# A minibinder against a Sulfitobacter DUF1810 protein

The target is a DUF1810 domain-containing protein from Sulfitobacter, possibly a single domain of it.

Target sequence: MPPEPENWEDDEDEFDHFTDAQDAIWDSVMAELQDGRKISHWMWFVFPVLEGVGESPTALFFALRDVQETREYLAHETLGPRLTRCMDLIAAHDDKTAAAILGKTDAYKLHNCATLFARAADDPTPFDRVLEVFFDGKPAQRTLDLL

Starting binder: VPLADLSRKERRRRMKEEALRLKEEYKANGINIYDPNDPETRFVALIVALEGGEIDPDFLRLI

The two are predicted to dock like this:
């Protein structure tokens, strides 16, 4: 059997829908985060949130079920490092508001994403940094209510 | 069977199937799935792109 991550599940990965979507537009995600100006639609699968935060079909398709699945997302060999890099890139724009970078609706998604992952992570530093830079160090109440 | 009662993989599979069915319904009704103002048509456009069917030059603005 070839060496696979510990989360090997036959020829399926519970997060393939995330990597598939991200791989399709990753250069645009990186460029927009580096520029501090989002113009493409990628929030739900780049900054995932807990089920119940969003209600659209796209939100439901990419929602994380609970803290355990969030930990599994972070442990994923591709998705974990990608999320950490995204958090570092966006937090570097500490001279802008989240709404100026993302728009108001997507700033709300970032807030909930950072709150969820800070709760799930062994090292919450990149997520806490985002909360400090954009949200006065305060967690998103909607995510806390759903936990 | 409600989506909440399915495994997450099966739920995603059924959501993809419904999106592809809606694509045909929207085409028949003249609805542009590449208009970003409706969350359901945006989801349909995302699924179409990911299923490797058609790549719209405006892909970055729809998903």
């Amino acid at each position: 059997m070839p060496p696979e991550p510990e989360n090997w599940e036959d020829d399926e990965d519970e997060f393939d829908h995330f990597t598939d979507a991200q791989d399709a537009i990753w250069d645009s995600v990186m460029a927009e985060l580096q520029d501090g100006r989002k113009i493409s639609h990628w929030m739900w699968f780049v900054f995932p949130v807990l089920e119940g935060v969003g209600e659209s079909p796209t939100a439901l398709f990419f929602a994380l079920r609970d803290v355990q699945e969030t930990r599994e997302y972070l442990a994923h060999e591709t998705l974990g490092p990608r999320l950490t890099r995204c958090m570092d890139l966006i937090a570097a724009h500490d001279d802008k508001t989240a709404a100026a970078i993302l728009g108001k609706t997507d700033a709300y998604k970032l807030h909930n994403c950072a709150t969820l992952f800070a709760r799930a992570a062994d090292d919450p530093t990149p997520f806490d940094r985002v909360l400090e830079v954009f949200f006065d160090g305060k967690p998103a109440q909607r995510t806390l209510d759903l936990l | 069977v409600p989506l909440a009662d399915l495994s997450r993989k099966e739920r995603r599979r059924r959501m993809k199937e419904e999106a592809l069915r809606l694509k045909e319904e929207y085409k028949a009704n003249g609805i542009n799935i590449y208009d970003p103002n409706d969350p359901e048509t945006r989801f349909v456009a995302l699924i179409v792109a990911l299923e490797g069917g058609e790549i719209d030059p405006d892909f970055l603005r729809l998903i």

All structures and effects on binding described here were computed, not measured.

## The binder's helices around the target's Phe61 and His41

The first mutant combined Arg12→Gln and Lys16→Leu in the binder's helix 1. Arg12 had formed a salt bridge and a backbone hydrogen bond with the target's Glu14 and lain against its His17 and Phe61, while Lys16 had no stable partner. Predicted affinity fell sharply, and the binder could not be placed reliably. Removing positive charge from an acidic target's vicinity may have hurt, but the mutations could not be judged separately.

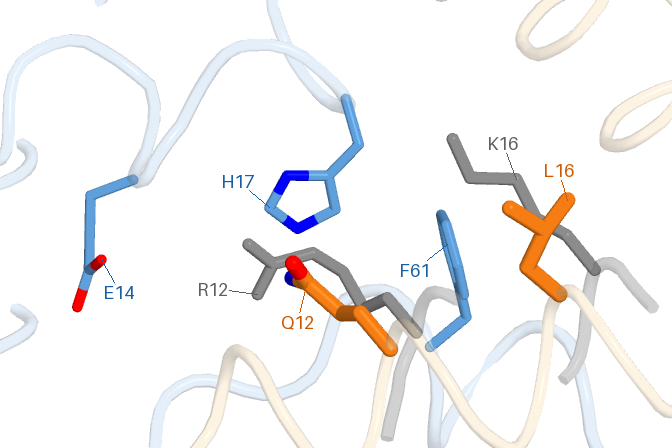
Arg12→Gln and Lys16→Leu near the target's Glu14, His17 and Phe61, with old side chains gray, new ones orange and target residues blue. The close-ups each come from a single predicted structure, whose polar contacts are dashed; a bond that most other predictions lack is treated as absent in the text.

Leu62→Arg replaced a helix 3 residue that only grazed the target's His41. Predicted affinity rose, and this mutant became the best design so far. Arg62 made no lasting contact, but the binder's Leu50, Pro57 and Arg61 reached the target's Asp20, Ser28 and Ser40, respectively, while Arg61 lost its backbone hydrogen bond to His41. The benefit was probably indirect, perhaps from a small shift in pose or the added positive charge.

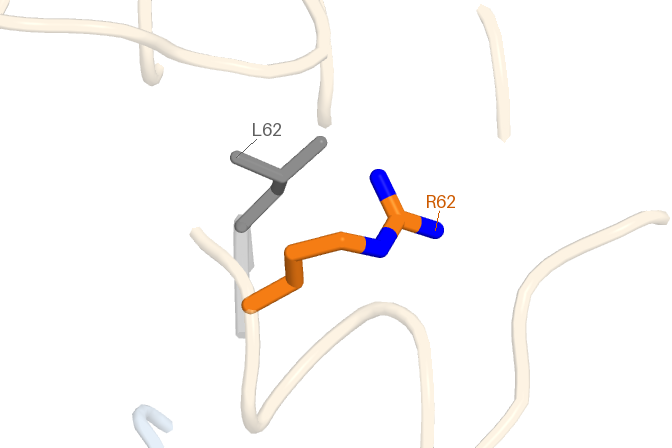
Leu62→Arg, with the old binder laid onto the new pose and no target residue close enough to draw.

Phe43→Leu and Leu60→Asp came next. Phe43, in helix 2, had rested on the target's Pro57, Thr58 and Phe61. Leu60 had touched the target's Ile25 and hydrogen-bonded through its backbone to His41. The pair was predicted to impair binding severely, leaving no credible complex. Shrinking an aromatic residue and putting a carboxylate beside an isoleucine could each have spoiled hydrophobic packing.

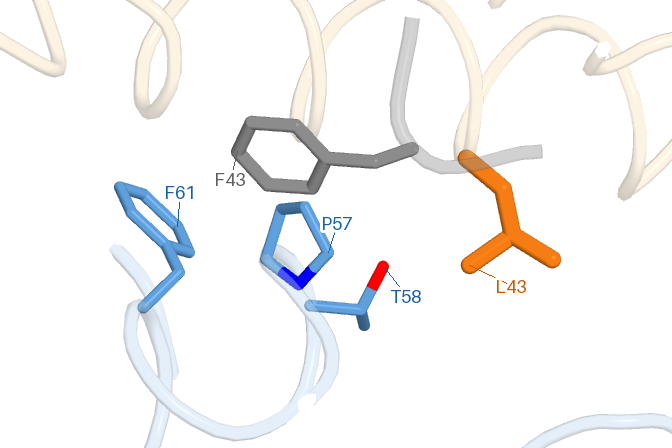
Phe43→Leu beside the target's Pro57, Thr58 and Phe61.

Arg61→Pro altered a side chain that lay along the target's Ile39 and Ser40. Predicted affinity decreased. Pro61 held no contact, the neighbouring Leu60 lost its hydrogen bonds to the target's His41, and the binder's Pro57 left the target's Ser28. Proline, rigid and without an amide hydrogen, probably distorted the backbone that met His41.

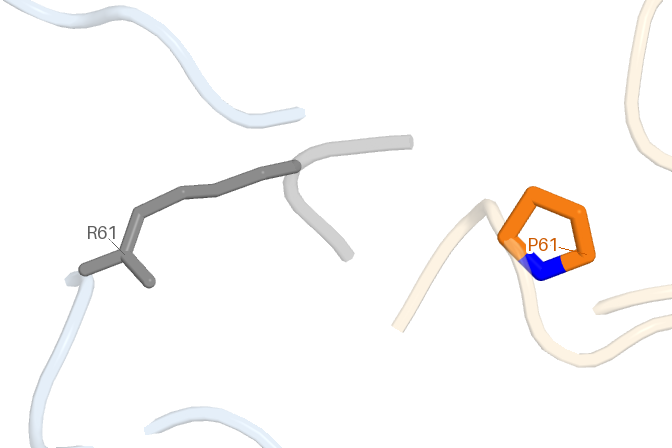
Arg61→Pro, with the old binder laid onto the new pose and no target residue near enough to show.

Glu40→Tyr and Asp56→Ser changed two acidic residues that had brushed the target's Pro57 and Ile25, respectively. Together they were predicted to improve binding, and both were carried forward. Tyr40 settled against the target's Pro57, while Ser56 stayed marginal. The binder's Leu60 also reached the target's Phe45, and its Lys9 formed a salt bridge with the target's Glu12. Aromatic rings pack well against proline, but shedding negative charge could have mattered as much.

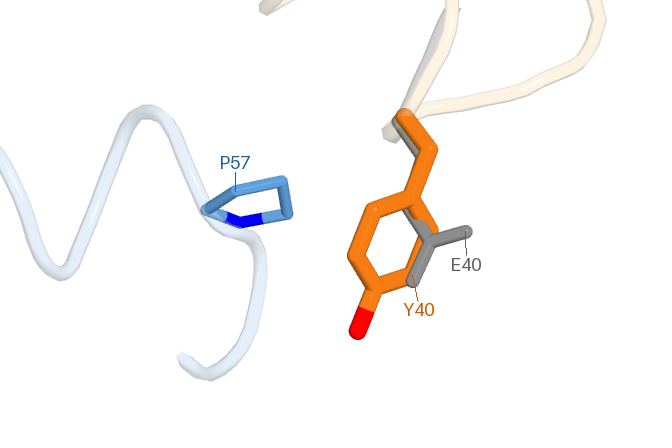
Glu40→Tyr next to the target's Pro57.

In the next mutant, Leu60→Pro accompanied Arg61→Asn. Leu60 had contacted the target's Ile25 and Phe45 and paired backbones with its His41, and Arg61 had covered its Ile39 and Ser40. Predicted affinity fell a long way. Pro60 kept only Ile25, and Asn61 hydrogen-bonded to Ser40. The binder's Ile55 and Pro57 came away from the target's Ile25, and the Lys9 salt bridge opened. Helix 3 had apparently lost its seating, plausibly because proline could supply neither leucine's reach nor its backbone donor.

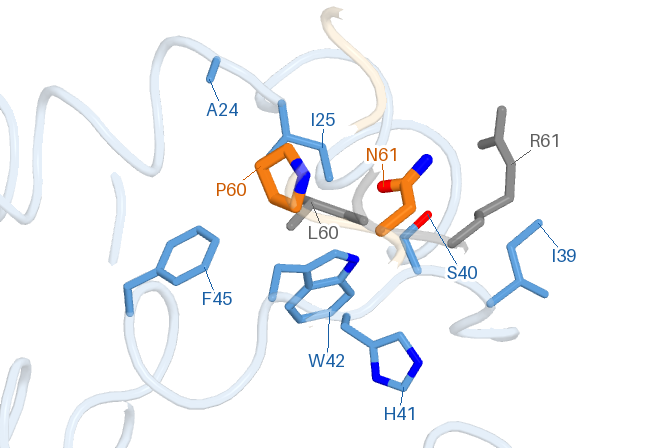
Leu60→Pro and Arg61→Asn among the target's Ile25, Ile39, Ser40, His41 and Phe45.

Tyr40→Lys removed the ring from the target's Pro57, and Ile63→Thr changed the terminal residue, which skimmed the target's His41. The result was a decrease in predicted affinity. Neither new side chain engaged the target. The binder's Arg8 gained a salt bridge to the target's Glu51, but its Leu60 lost the target's Phe45, among other shifts. Since this mutant added positive charge and still did worse, charge alone seemed a poor substitute for nonpolar contact.

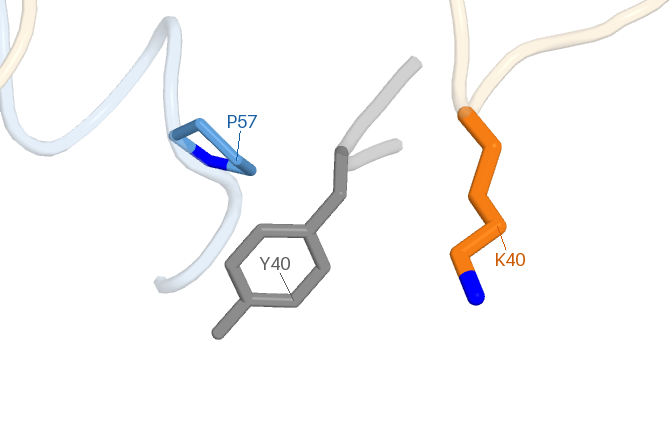
Tyr40→Lys near the target's Pro57.

## The surface from the target's Glu51 to Phe61

Arg11→His and Met15→Ile both lay in helix 1. Arg11 had formed a salt bridge with the target's Glu51, and Met15 had spanned its Pro57, Leu60 and Phe61. Predicted affinity fell. His11 found no partner, and Ile15 retained only Phe61. Both replacements were shorter, and histidine is mostly uncharged, so either could explain the loss.

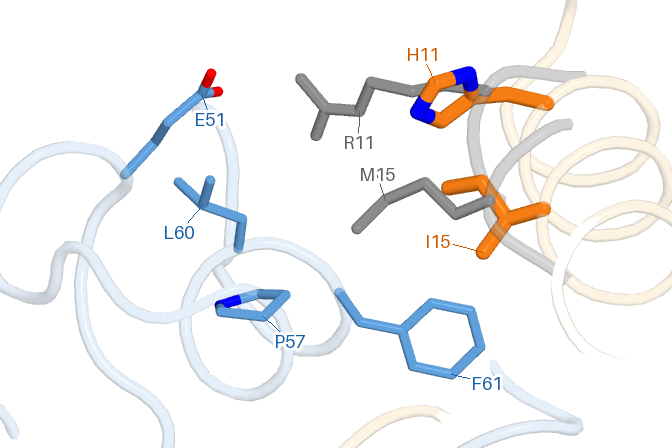
Arg11→His and Met15→Ile facing the target's Glu51, Pro57, Leu60 and Phe61.

Phe43→Val, made alone, changed the ring lying across the target's Pro57, Thr58 and Phe61. It was predicted to impair binding drastically, and no dependable pose emerged. This mutant isolated position 43: valine was probably too small to fill the space, which suggested that the phenylalanine anchored the interface.

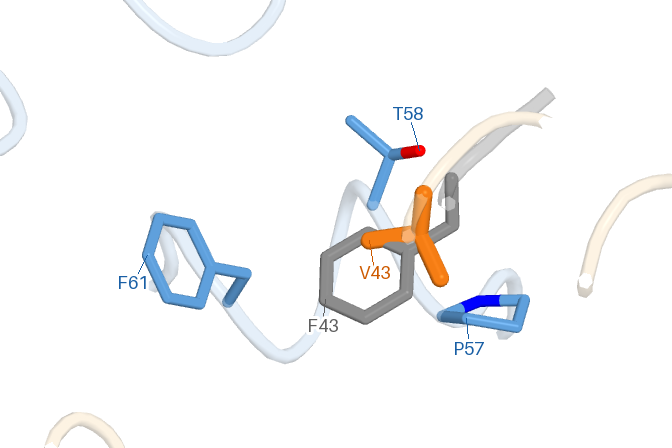
Phe43→Val by the target's Pro57, Thr58 and Phe61.

## The flanks at the target's Glu14, Ser40 and Arg65

Arg12→Phe was paired with Arg61→Gln. Arg12 had bonded to the target's Glu14 and His17 and touched its Phe61, while Arg61 had lain on its Ile39 and Ser40. Predicted affinity decreased. Phe12 still met His17 and Phe61 but without polar bonds, Gln61 kept the arginine's partners, and the binder's Met15 slipped off the target's Pro57. With the packing largely preserved, the lost hydrogen bonds or positive charges were plausible causes.

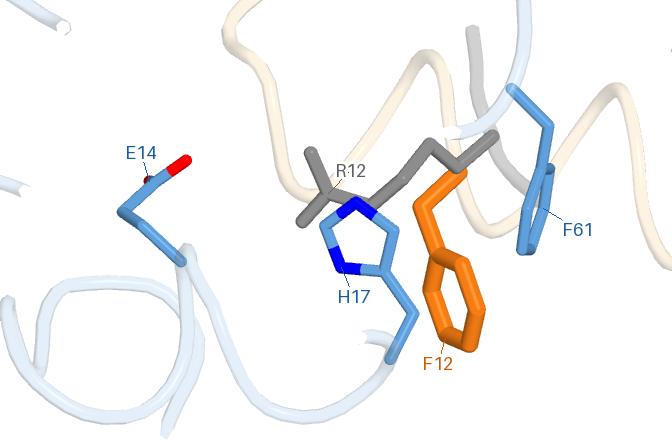
Arg12→Phe with the target's Glu14, His17 and Phe61.

Arg61→Asn returned, now with Ile63→Asn. The old residues had met the target's Ile39 and Ser40 and, faintly, its His41. These mutations were predicted to impair binding. Asn61 only grazed its partners, Asn63 had none, and the binder's Pro57 lost the target's Ile25 and Ser28. Asparagine was perhaps too short at position 61, although position 63 may have contributed. The milder loss than with Leu60→Pro and Arg61→Asn hinted that the proline had added to that earlier damage.

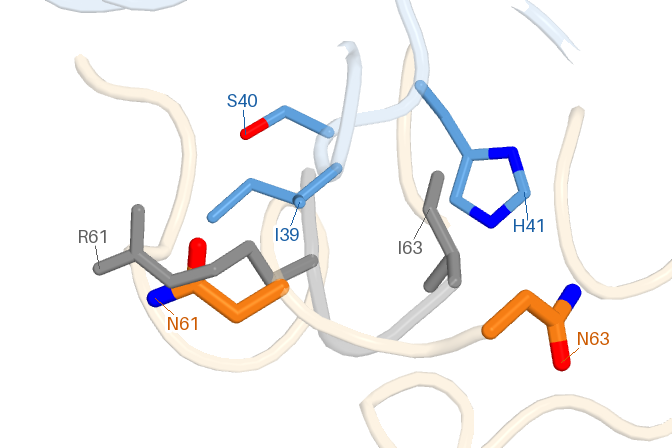
Arg61→Asn and Ile63→Asn alongside the target's Ile39, Ser40 and His41.

Ala4→Lys lengthened a residue in the binder's N-terminal loop that had no regular contact. Predicted affinity was essentially unchanged, and the mutation was set aside. Lys4 just reached the target's Glu51 and Arg65, while the binder's Lys9 and Arg12 lost their bonds to the target's Glu12 and His17. A flexible lysine near both an acid and a base probably offered little.

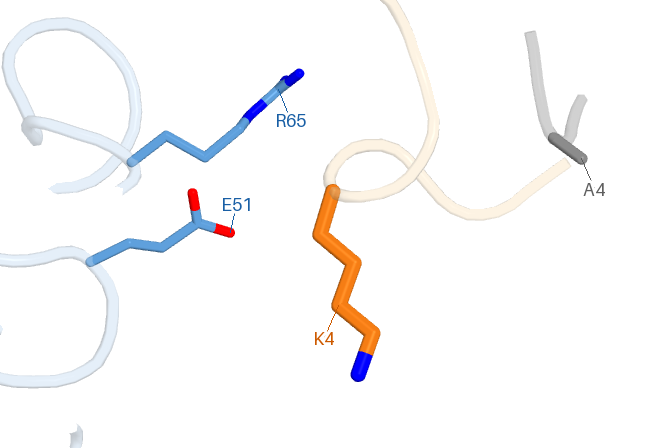
Ala4→Lys near the target's Glu51 and Arg65, with the old binder laid onto the new pose.

Arg12→Tyr and Tyr40→Phe changed the arginine at the target's Glu14, His17 and Phe61 and the ring on its Pro57. Predicted affinity fell steeply, with no trustworthy placement of the binder. Position 40 lost only a hydroxyl, so the bulky ring at position 12 was the more obvious suspect. Yet Phe12 had permitted a complex, and the contacts did not explain the difference.

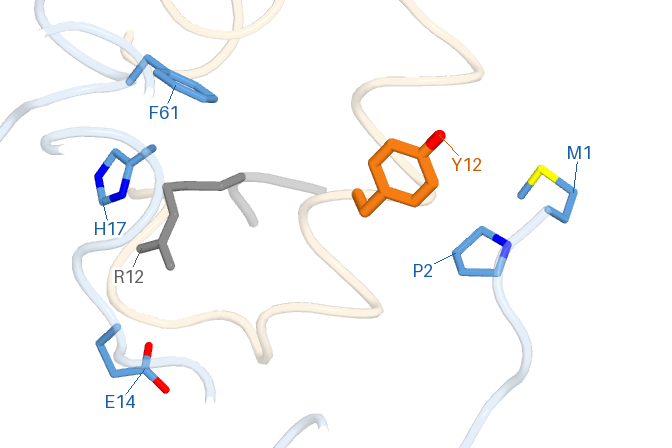
Arg12→Tyr, with the mutant laid onto the earlier design's pose, near the target's Glu14, His17 and Phe61.

Arg12→Asn changed that same arginine, this time with Ile55→Leu in a loop that touched the target's Ile25. Predicted affinity held about level, and neither mutation was kept. Asn12 gave up the target's Glu14 but retained the hydrogen bond to His17 and contact with Phe61, while Leu55 moved onto the target's Ala21 and Ala24. The Glu14 salt bridge therefore appeared dispensable, unless Leu55 compensated for it.

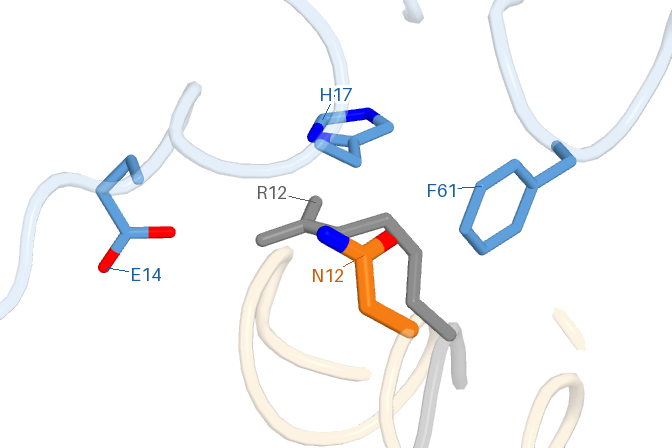
Arg12→Asn against the target's Glu14, His17 and Phe61.

Ala4→Lys was tried again, together with Arg8→Pro. Ala4 had been free of the target, whereas Arg8 had formed salt bridges with the target's Glu69 and Glu72 while pressing against the like charge of its Arg65. Predicted affinity increased, making this mutant the best design so far. Pro8 rested on Arg65, Lys4 brushed the target's Glu51, and the binder's Arg11 gained contact with the target's Leu60. Because Lys4 alone had been neutral, the proline probably drove the gain, despite the lost salt bridges. It removed a repulsion and may have steadied the start of helix 1, where proline is well tolerated.

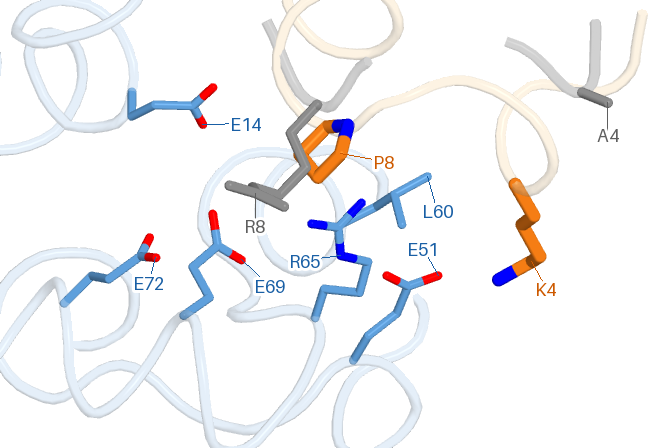
Arg8→Pro and Ala4→Lys near the target's Glu51, Leu60, Arg65, Glu69 and Glu72.

## Helices 1 and 2 on the target's Phe61

Lys16→Arg exchanged a residue that by then leaned on the target's Phe61. Predicted affinity hardly moved, so lysine stayed. Arg16 made the same contact, and the binder's Lys9 touched the target's Glu14. Either long, basic side chain seemed able to cover this ring.

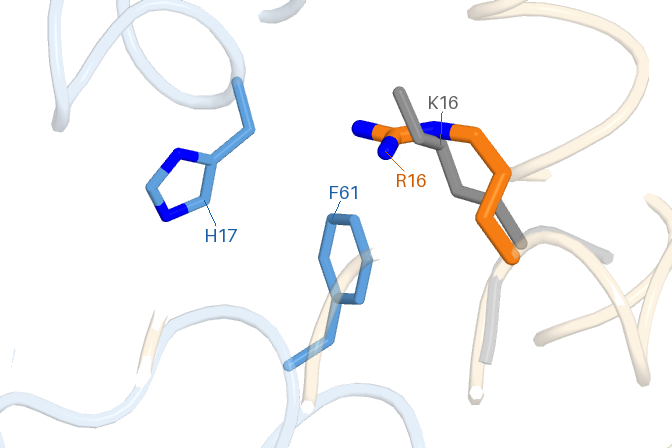
Lys16→Arg beside the target's His17 and Phe61.

Arg11→Met and Phe43→Leu altered the arginine that met the target's Glu51 and Leu60 and the ring on its Pro57, Thr58 and Phe61. A large decrease in predicted affinity followed, and the complex could not be modelled with confidence. Methionine could not form the salt bridge, but the outcome also matched every other mutant that lacked Phe43.

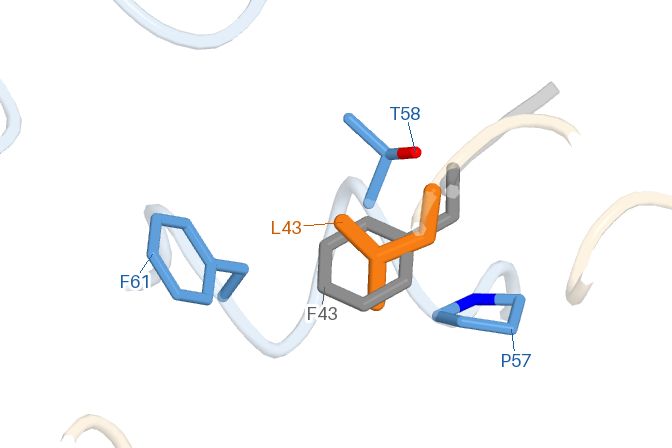
Phe43→Leu opposite the target's Pro57, Thr58 and Phe61.

## What the target wants from a binder

The best design overall carried Ala4→Lys, Arg8→Pro, Glu40→Tyr, Asp56→Ser and Leu62→Arg. Its predicted affinity was far above that of the starting binder, and its interface was modelled with confidence.

Final binder: VPLKDLSPKERRRRMKEEALRLKEEYKANGINIYDPNDPYTRFVALIVALEGGEISPDFLRRI

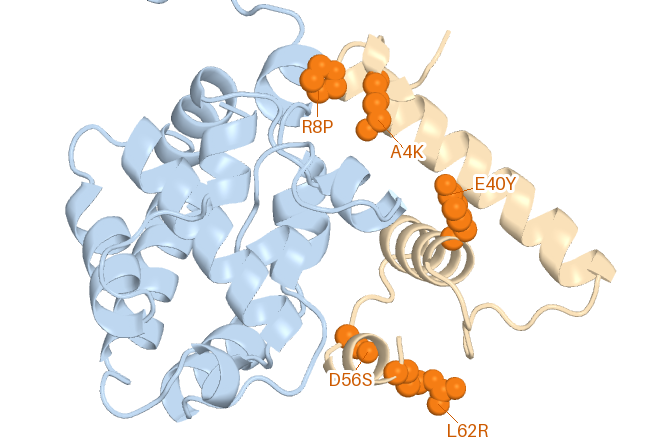
The final complex, with the target pale blue, the binder pale orange and the side chains that differ from the start as orange spheres.

The predictions favored hydrophobic coverage of the target's Pro57 and Phe61, above all by the binder's Phe43. Around it they favored a long, flexible Met15 and an aromatic Tyr40, though both were tested only in double mutants. Leu46 and Ile47, against the target's Phe62 and Phe61, were never varied. In helix 3, they favored a leucine at position 60 to meet the target's Ile25 and Phe45, a backbone able to hydrogen-bond to its His41, and a long side chain at position 61.

At the edges, the predictions favored Arg11 facing the target's Glu51, arginine or possibly asparagine at position 12 by the target's His17, and proline over arginine at position 8 beside the target's Arg65. Less negative charge generally suited this acidic target, provided that packing survived. The changes to avoid, by these predictions, were smaller aliphatic residues at position 43, proline at 61 and probably at 60, and, less certainly, an acid at 60 or an aromatic ring at 12.